# Side-chain replacements in a minibinder against RutB

The target was the peroxyureidoacrylate/ureidoacrylate amidohydrolase RutB from Clostridiaceae.

Target sequence: MFKLIPEKTALLIIDVQWDFWKFKLPQVPPPTLLPNLKRLIQFCRSKNMKIVYIKHISHNRKSNFFQEGTEGAEIMEEIRPLPEDHIVIKHTPGAFFNSGLDDYLRKHTIENLVITGMQTDHCCDTTTREAHALGYRNYFITDCTATFDMIGENGERISREEIQRIETAILSNGFATCLTMEALMALF

Starting minibinder: GDDDDDDDDDDDFFDGRNRRQLRRLVRVLGRVRRALENGEAVSDDDILQLQMFFIALIFAIPRSEASEFLLAAIEEIIELVLASR

This is the structural model for those sequences.
């Protein structure tokens, strides 16, 4: 049976910050996301895995969204980092670009990435594709990533469940192993 | 040439080639503002479109004066909509 090696595996938690839940965005992440993340984080800690929080900080000067120094930019309290956890700051959709993430992961001999957070089809997608290009083996966790409904060019509403299903199918075609949190835990 | 040759290279959100999306944004902003002024319900689909554009502008690279102005306008309207609910 294939087994993941905890010492070579890192959990990435992408952009799980207050501004996605605050009233500046009318739609909030699904209610299952934070409970699932709490459980996965607890599991990863029990395996002494590296846990890396990706914190997006916007350089936009006219908005309070993801602004450094604001409550909205902080990681959600329900999954608050511990002092031993690593925090990576990013200013673009992908977590690797000019962030020091690759250097950190290489320093700790990480080969496998567990991808979680927001948004499935945006920062999580971009980060997964960057990581693939850099040679990492990606595990994209379908019930620990989430997105929002979209409106298509012709006005049609596309549900976040449909986006999640399609996006994970796309990523599974050469970029990641897409699986549930339970299925991932069984690989240790 | 055609009018597309006059694209402003400062338009980082729409990359100067995506003027259709700008027109959609302006129409949505107009619809939502009119609904608020008239005391009418703002459609959920319009709110989602504003959310989509807001997120796109927050993560957009490179930044421009035009994109920052649009972001501020969207943020203002979203806050008014949320306050009305």
């Amino acid at each position: 049976m294939f087994k993941l090696i905890p010492e070579k595996t890192a959990l990435l938690i992408i952009d799980v910050q207050w501004d996605f839940w605050k009233f500046k965005l009318p739609q909030v992440p699904p209610p299952t996301l934070l409970p699932n993340l709490k459980r996965l984080i607890q599991f990863c800690r029990s395996k002494n895995m590296k846990i890396v929080y990706i914190k997006h900080i916007s350089h936009n000067r006219k908005s309070n969204f993801f602004q450094e120094g604001t409550e909205g930019a902080e990681i959600m309290e329900e999954i608050r980092p511990l002092p031993e956890d690593h925090i990576v700051i990013k200013h673009t959709p992908g977590a690797f670009f000019n962030s020091g993430l690759d250097d950190y992961l290489r320093k700790h001999t990480i080969e496998n990435l567990v991808i979680t957070g927001m948004q499935t089809d945006h920062c999580c997608d971009t980060t997964t594709r960057e990581a693939h290009a850099l040679g990492y083996r990606n595990y994209f966790i379908t019930d620990c990533t989430a997105t929002f409904d979209m409106i298509g060019e012709n006005g049609e509403r596309i549900s976040r469940e449909e986006i999640q299903r399609i996006e994970t199918a796309i990523l599974s075609n050469g970029f990641a192993t897409c699986l549930t949190m339970e299925a991932l835990m069984a690989l240790f | 040439g055609d009018d597309d040759d006059d694209d402003d290279d400062d338009d980082d959100f729409f990359d100067g080639r995506n003027r259709r999306q700008l027109r959609r944004l302006v129409r949505v902003l107009g619809r939502v503002r009119r609904a608020l002024e008239n005391g009418e319900a703002v459609s959920d689909d319009d709110i989602l479109q504003l959310q989509m554009f807001f997120i796109a502008l927050i993560f957009a690279i490179p930044r421009s004066e035009a994109s920052e102005f649009l972001l501020a306008a969207i943020e203002e309207i979203i806050e008014l909509v949320l306050a009305s609910r």

All structures and binding changes described here were computed, not measured in a laboratory.

## Candidate 1

The replacement p.Ala72Glu fell in binder helix 3, where the alanine only grazed target Lys62. Compared with its parent, the starting design, the candidate was predicted to be about equivalent and was not kept. Glu72 did rest against Lys62, but formed no salt bridge, and binder Ile61 lost contact with target Thr92. The small gain and loss may have cancelled.

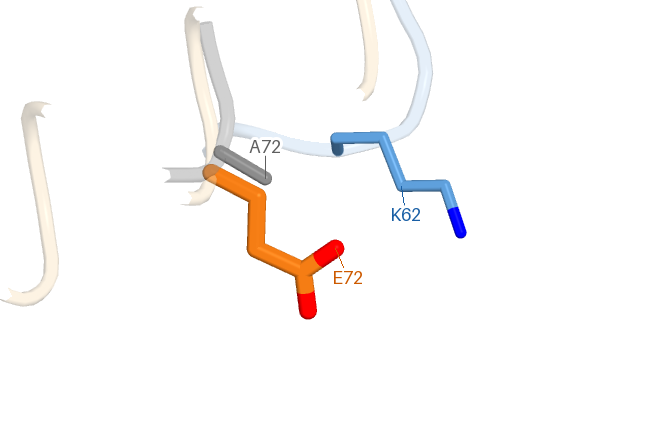
Binder p.Ala72Glu beside target Lys62, with the old side chain gray, the new one orange and target residues blue. Here and below, any dashes link polar atoms that lie close in one sampled model; the text goes by what most predictions agree on, which may be fewer bonds.

## Candidate 2

In p.Leu48Thr + p.Phe54Tyr + p.Glu75Ala, two replacements lay in helix 2, where Leu48 had touched target Asp149, Ile151 and Arg157, and Phe54 had touched target Phe65. Glu75, in helix 3, had hydrogen-bonded to target Ser63.

Our model estimated that the set greatly diminished binding, so the parent stayed. No reliable bound arrangement emerged. Less nonpolar surface at 48, an added hydroxyl at 54 or the missing hydrogen bond at 75 could each have contributed.

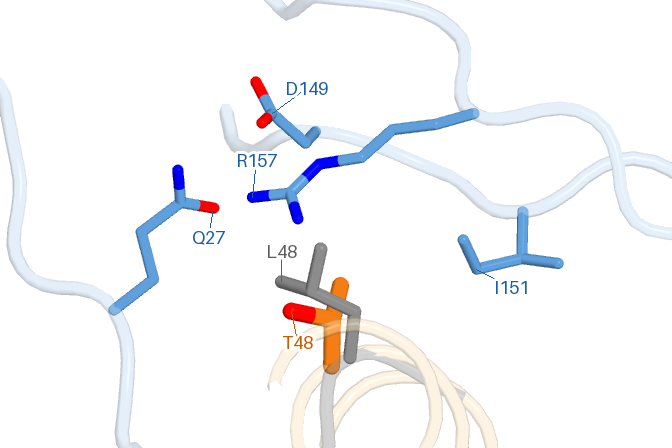
Binder p.Leu48Thr, laid onto the parent's pose, with target Asp149, Ile151 and Arg157.

## Candidate 3

All of p.Ile47Leu + p.Leu48Phe + p.Phe54Trp + p.Phe59Met lay in helix 2. Ile47 had leaned on target Pro26, Leu48 on the patch around target Ile151, and Phe54 on target Phe65. Phe59 had nestled among target His56, Phe66, Pro93, His122 and Cys123.

In terms of predicted binding, this was a large step backward, and it was discarded. The binder could not be placed with confidence. All four side chains remained hydrophobic, suggesting that shape mattered, although no single replacement could be blamed.

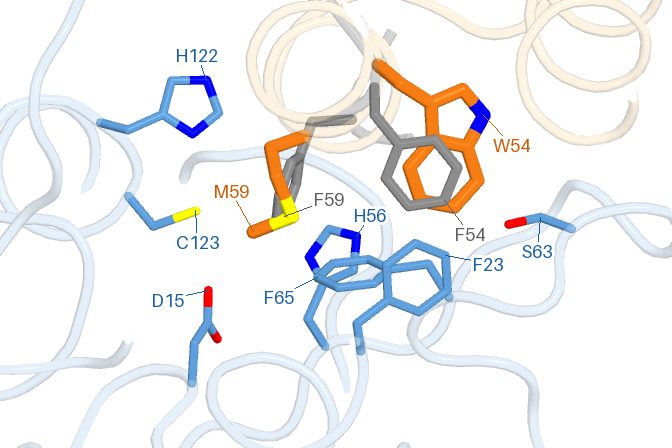
Binder p.Phe59Met and p.Phe54Trp with target Phe23, His56, Phe65, His122 and Cys123.

## Candidate 4

Consider p.Glu75Lys, which reversed the charge of the helix 3 residue bonded to target Ser63. Relative to the parent, predicted affinity was sharply lowered, and the candidate was dropped. The model found no convincing pose. Lysine cannot accept a hydrogen bond as glutamate does, and its positive charge may have been unwelcome near target Lys62.

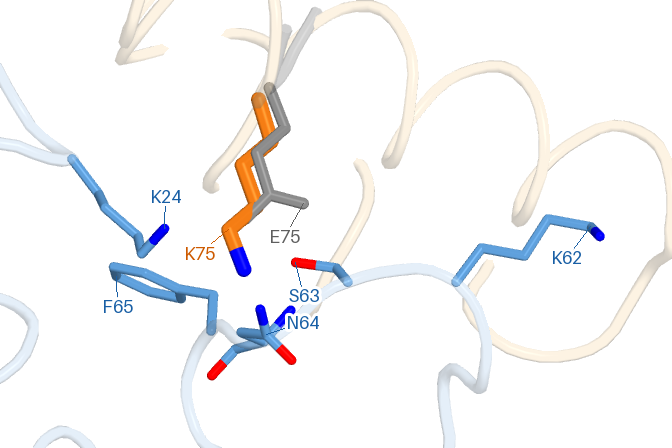
Binder p.Glu75Lys, overlaid on the parent's pose, with target Lys62, Ser63, Asn64 and Phe65.

## Candidate 5

Next came p.Leu48Ile + p.Gln51Arg + p.Glu68Asn. In helix 2, Leu48 had met target Asp149, Ile151 and Arg157, and Gln51 had met target Leu25 and Phe148. In helix 3, Glu68 had lain against target Asn60 and Lys62.

The combination boosted predicted affinity and became the parent. Ile48 kept the leucine's partners and added target Pro26 and Met150. Arg51 stayed on Phe148 while hydrogen-bonding to the Leu25 backbone, and Asn68 hydrogen-bonded to Asn60. Broader packing and new polar bonds plausibly helped, but their shares could not be separated.

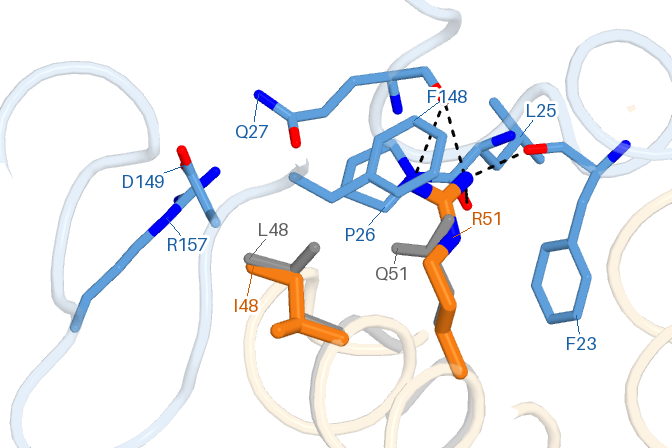
Binder p.Leu48Ile and p.Gln51Arg with target Leu25, Pro26, Phe148, Asp149 and Arg157.

## Candidate 6

The set p.Arg20His + p.Arg24Phe + p.Glu75Leu + p.Ile78Met spanned helices 1 and 3. In the parent, Arg20 had no stable partner, while Arg24 formed a salt bridge with target Glu153. Glu75 bonded to target Ser63 and the Asn64 backbone and touched Phe65, and Ile78 brushed target Phe23.

Against the parent, the computed verdict was weaker binding, and nothing was carried forward. Neither His20 nor Phe24 held the target. Leu75 touched Ser63 and Phe65 without hydrogen bonds, and binder loop residues Ile61 and Pro62 lost contacts. Met78 settled on Phe23, apparently too little to offset these losses.

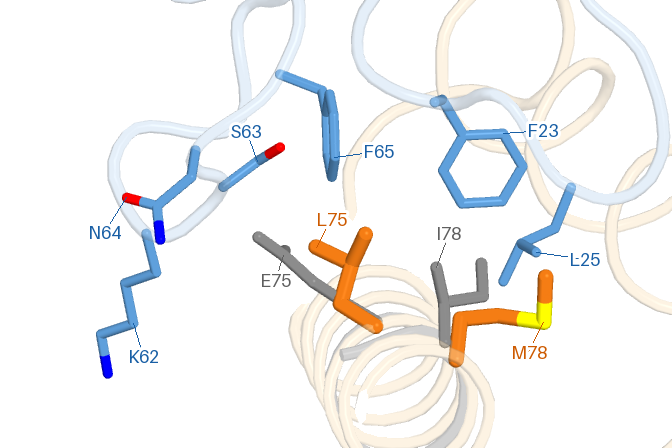
Binder p.Glu75Leu and p.Ile78Met with target Phe23, Ser63, Asn64 and Phe65.

## Candidate 7

The single replacement p.Glu75Ile removed the helix 3 carboxylate that bonded to target Ser63 and Asn64. Our model estimated that it left binding essentially unchanged, and the parent was retained. Ile75 lay against target Ser63 and Phe65. The hydrogen bonds therefore seemed dispensable if a suitably shaped nonpolar group filled the space.

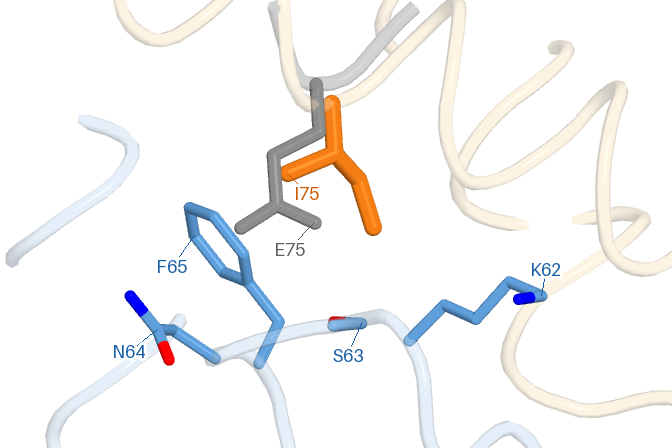
Binder p.Glu75Ile with target Ser63, Asn64 and Phe65.

## Candidate 8

Near the end of helix 3, p.Leu82Gln replaced a leucine resting on target Lys24 and Leu25. In terms of predicted binding, it was an improvement, and it became the parent. Gln82 kept the Leu25 contact and hydrogen-bonded to the backbone of target Lys22 and Lys24, while binder Arg85 also reached Leu25. An amide probably suited this loop because it could engage backbone groups that leucine could only cover.

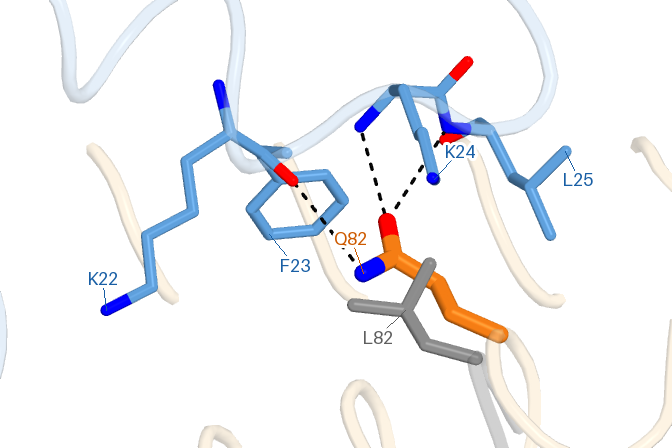
Binder p.Leu82Gln with target Lys22, Phe23, Lys24 and Leu25.

## Candidate 9

In p.Arg24Gln + p.Ile58Leu + p.Phe59Leu, the helix 1 arginine had been paired with target Glu153. In helix 2, Ile58 had touched target Ser58, Phe65 and Phe66, with a backbone hydrogen bond to Ser58. Phe59 had contacted target Phe20, His56, Phe66, His122 and Cys123.

Relative to the parent, modelled affinity fell steeply, and the set was rejected. Gln24 found no lasting partner, although binder Arg20 took over the salt bridge. Leu58 let go of Ser58, and Leu59 reached neither Phe20 nor Phe66. An underfilled aromatic pocket was one plausible cause among several.

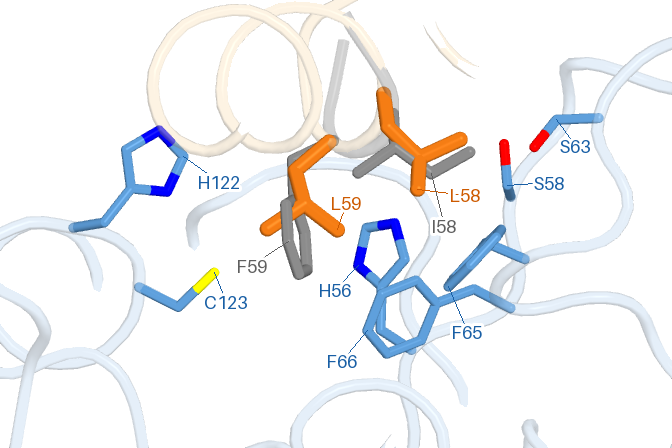
Binder p.Phe59Leu and p.Ile58Leu with target His56, Ser58, Phe66, His122 and Cys123.

## Candidate 10

The replacements p.Asp44Asn + p.Gln49Leu + p.Met52Gln + p.Phe54Trp ran along helix 2. Asp44 had touched target Pro26, Gln49 target Ile151, Met52 target Met150 and Ile151, and Phe54 target Phe23 and Phe65.

Together they boosted predicted affinity, giving a new parent. Asn44 and Leu49 kept the same partners, while Gln52 stayed on Met150 and hydrogen-bonded to the Ile151 backbone. The larger ring of Trp54 additionally reached target Phe66. Binder Gln21 and Arg24 gained hydrogen bonds to target Glu153 and Gly152, respectively, though binder Ile58 lost its bond to target Ser58. Fuller aromatic packing and the added bonds may both have helped. Evidently Trp54, also present in candidate 3, could be accommodated.

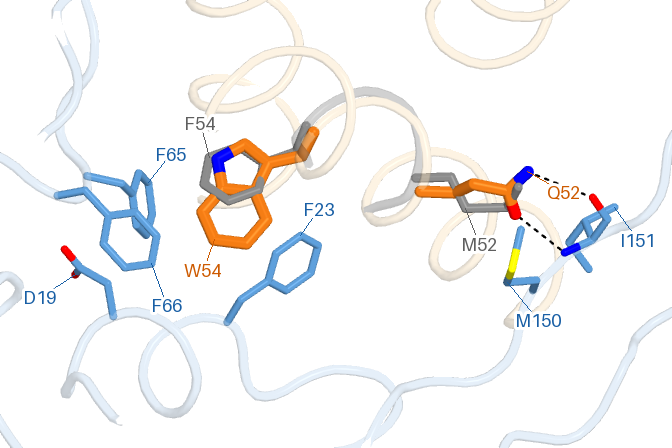
Binder p.Phe54Trp and p.Met52Gln with target Phe23, Phe65, Phe66, Met150 and Ile151.

## Candidate 11

With p.Glu75Val, a short branched residue replaced the helix 3 glutamate that touched target Phe65 and bonded to Ser63 and Asn64. The computed comparison showed weaker binding, so the parent stood. Val75 touched only Phe65, although binder Leu71 picked up Ser63. One carbon smaller than the isoleucine tolerated earlier, valine perhaps offered too little packing to make up for the hydrogen bonds.

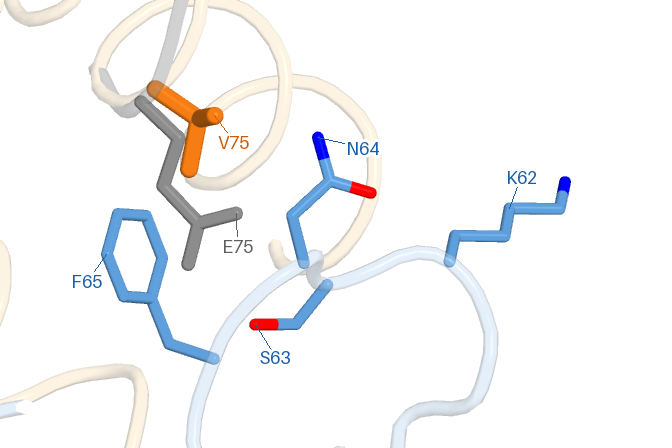
Binder p.Glu75Val with target Ser63, Asn64 and Phe65.

## Candidate 12

The replacement p.Ile78Leu altered the branching of a helix 3 side chain resting on target Phe23. Our model estimated no real change in binding, and it was not adopted. Leu78 covered the same ring, and a few contacts appeared elsewhere without evident benefit. This spot seemed to accept either hydrophobic shape.

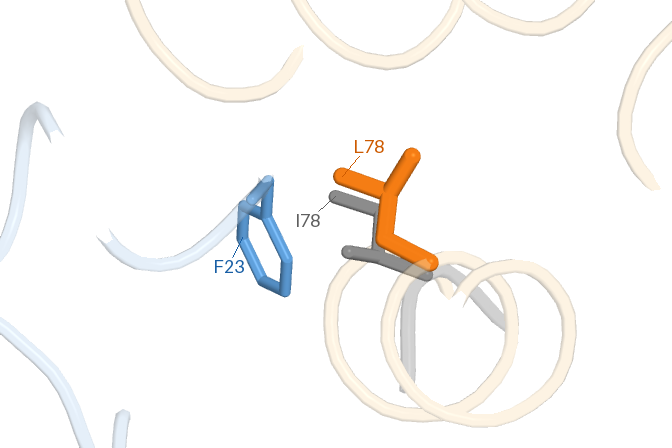
Binder p.Ile78Leu beside target Phe23.

## Candidate 13

The set p.Arg51Leu + p.Phe59Gly + p.Glu65Leu + p.Asn68Gln involved helices 2 and 3. Arg51 had bonded to the backbone of target Phe23, Leu25 and Gln27, and Phe59 had filled the pocket by target His122. Glu65 had skimmed target Lys62, and Asn68 had bonded to target Asn60.

In terms of predicted binding, the candidate was a major step backward and was abandoned. No trustworthy complex was obtained. Losing the arginine's bonds and emptying the pocket were likely contributors, but neither was isolated here.

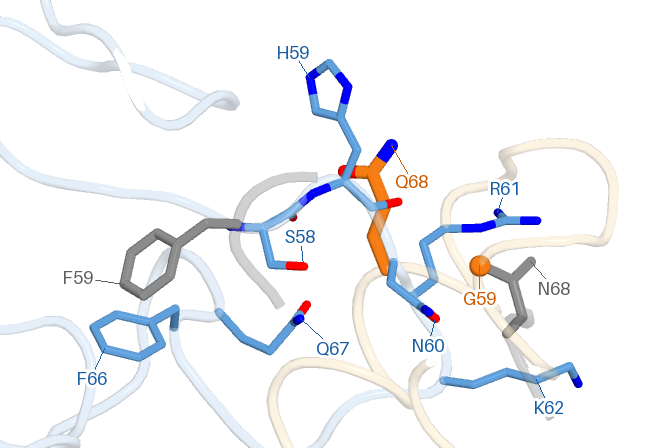
Binder p.Phe59Gly and p.Asn68Gln, superposed on the parent's pose, with target Ser58, Asn60, Lys62 and Phe66.

## Candidate 14

Consider p.Trp54Phe + p.Ile55Leu + p.Phe59Leu, all in helix 2. Trp54 had spanned target Phe23, Phe65 and Phe66, Ile55 had touched target Gln119 and His122, and Phe59 had sat in its pocket.

Expected affinity was lowered, and the parent remained. Phe54 lost Phe66, and Leu55 shifted to target Phe20, Phe23 and Phe148. As in candidate 9, Leu59 missed Phe20 and Phe66. Thinner coverage of the target's aromatic rings was a plausible explanation.

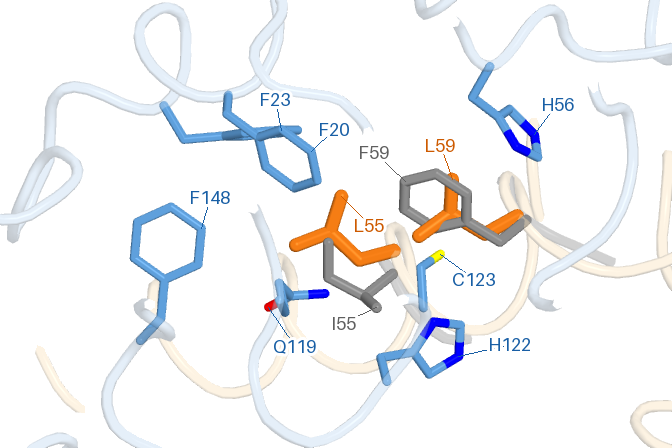
Binder p.Phe59Leu and p.Ile55Leu with target Phe20, Phe23, Gln119, His122 and Phe148.

## Candidate 15

In p.Asp45His + p.Gln52Phe + p.Asn68Gln + p.Gln82Leu, four polar residues changed. In helix 2, Asp45 had formed a salt bridge with target Arg157, and Gln52 had bonded to the target Ile151 backbone. In helix 3, Asn68 had bonded to target Asn60, and Gln82 to the backbone of target Lys22 and Lys24.

The combination severely compromised predicted affinity and was set aside. Its placement on the target was uncertain. Disturbing several polar anchors at once probably mattered, and the return to Leu82 undid the replacement favored in candidate 8.

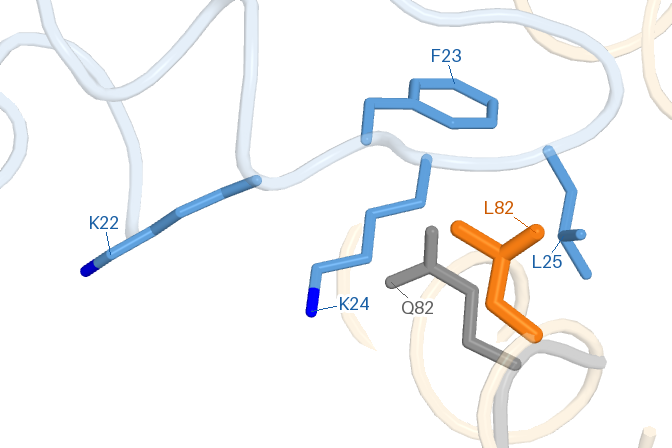
Binder p.Gln82Leu, laid onto the parent's pose, with target Lys22, Phe23, Lys24 and Leu25.

## Candidate 16

In the loop after helix 2, p.Ile61Gly removed a side chain that touched target Thr92. The computed result was roughly equivalent binding, and the parent was kept. Gly61 made only a glancing contact with target His91, so the isoleucine's packing had apparently contributed little.

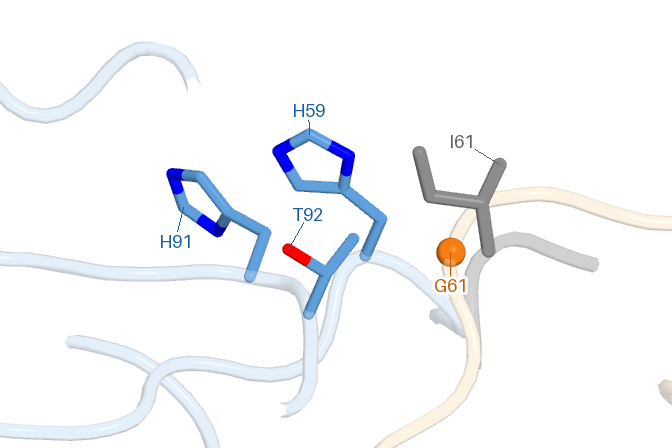
Binder p.Ile61Gly with target His59, His91 and Thr92.

## Candidate 17

The replacement p.Arg51Val shortened the helix 2 residue that lay on target Phe23 and Phe148 and bonded to the backbone of Phe23, Leu25 and Gln27. Our model estimated that it diminished binding, and it was not retained. Val51 touched only Phe23. Binder Asn44 also lost target Pro26, and binder Gln82 lost its bond to target Lys24. Arginine's reach and hydrogen-bond donors probably helped secure this whole target loop.

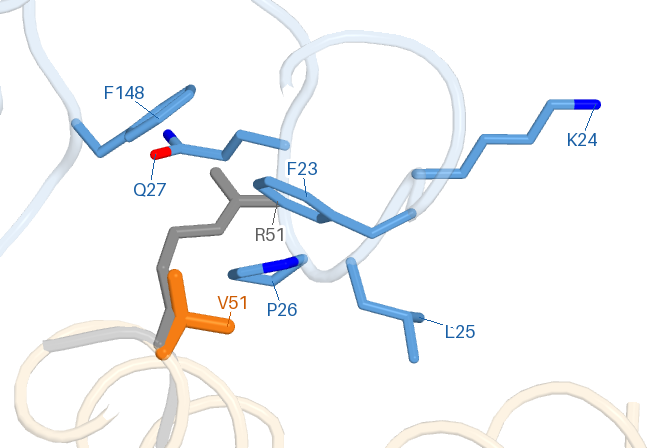
Binder p.Arg51Val with target Phe23, Leu25, Gln27 and Phe148.

## What the predictions favored

The best design was candidate 10, which also carried the replacements of candidates 5 and 8. It was predicted to bind far better than the starting design, with a confidently modelled interface.

Final minibinder: GDDDDDDDDDDDFFDGRNRRQLRRLVRVLGRVRRALENGEAVSNDDIILLRQFWIALIFAIPRSEASNFLLAAIEEIIELVQASR

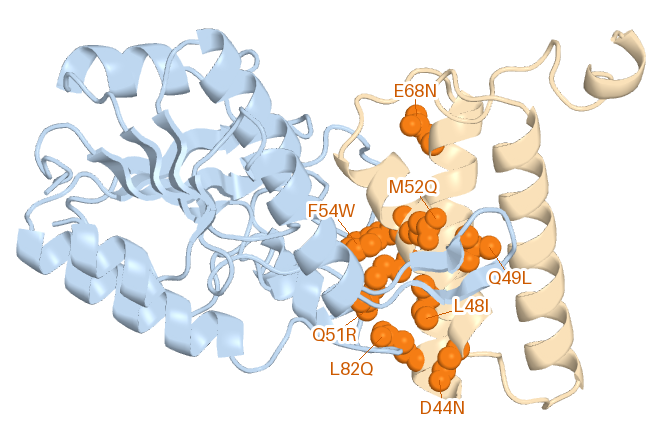
The final complex, with the target pale blue, the binder pale orange and side chains that differ from the start as orange spheres.

The predictions favored large aromatic residues in binder helix 2: Trp54 across target Phe23, Phe65 and Phe66, and Phe59 in the pocket by target His122. Binder Ile48 and Leu49 covered target Ile151. These preferences came from combined replacements, so their individual weights remained uncertain.

Single replacements gave firmer support to binder Arg51 and Gln82, both able to hydrogen-bond to the backbone of the target loop from Lys22 to Gln27. Further polar anchors, never tested alone, joined binder Arg24 to target Glu153, Asp45 to Arg157, Gln52 to Ile151 and Asn68 to Asn60. Binder position 75 accepted glutamate or isoleucine, position 78 either isoleucine or leucine, and the changes at 61 and 72 mattered little.

The predictions argued against lysine or valine at binder position 75, valine at 51 and leucine at 82, and every set that removed Phe59 fared worse. Overall, they favored a binder that filled the target's aromatic patches and offered hydrogen bonds to the loop backbones around them.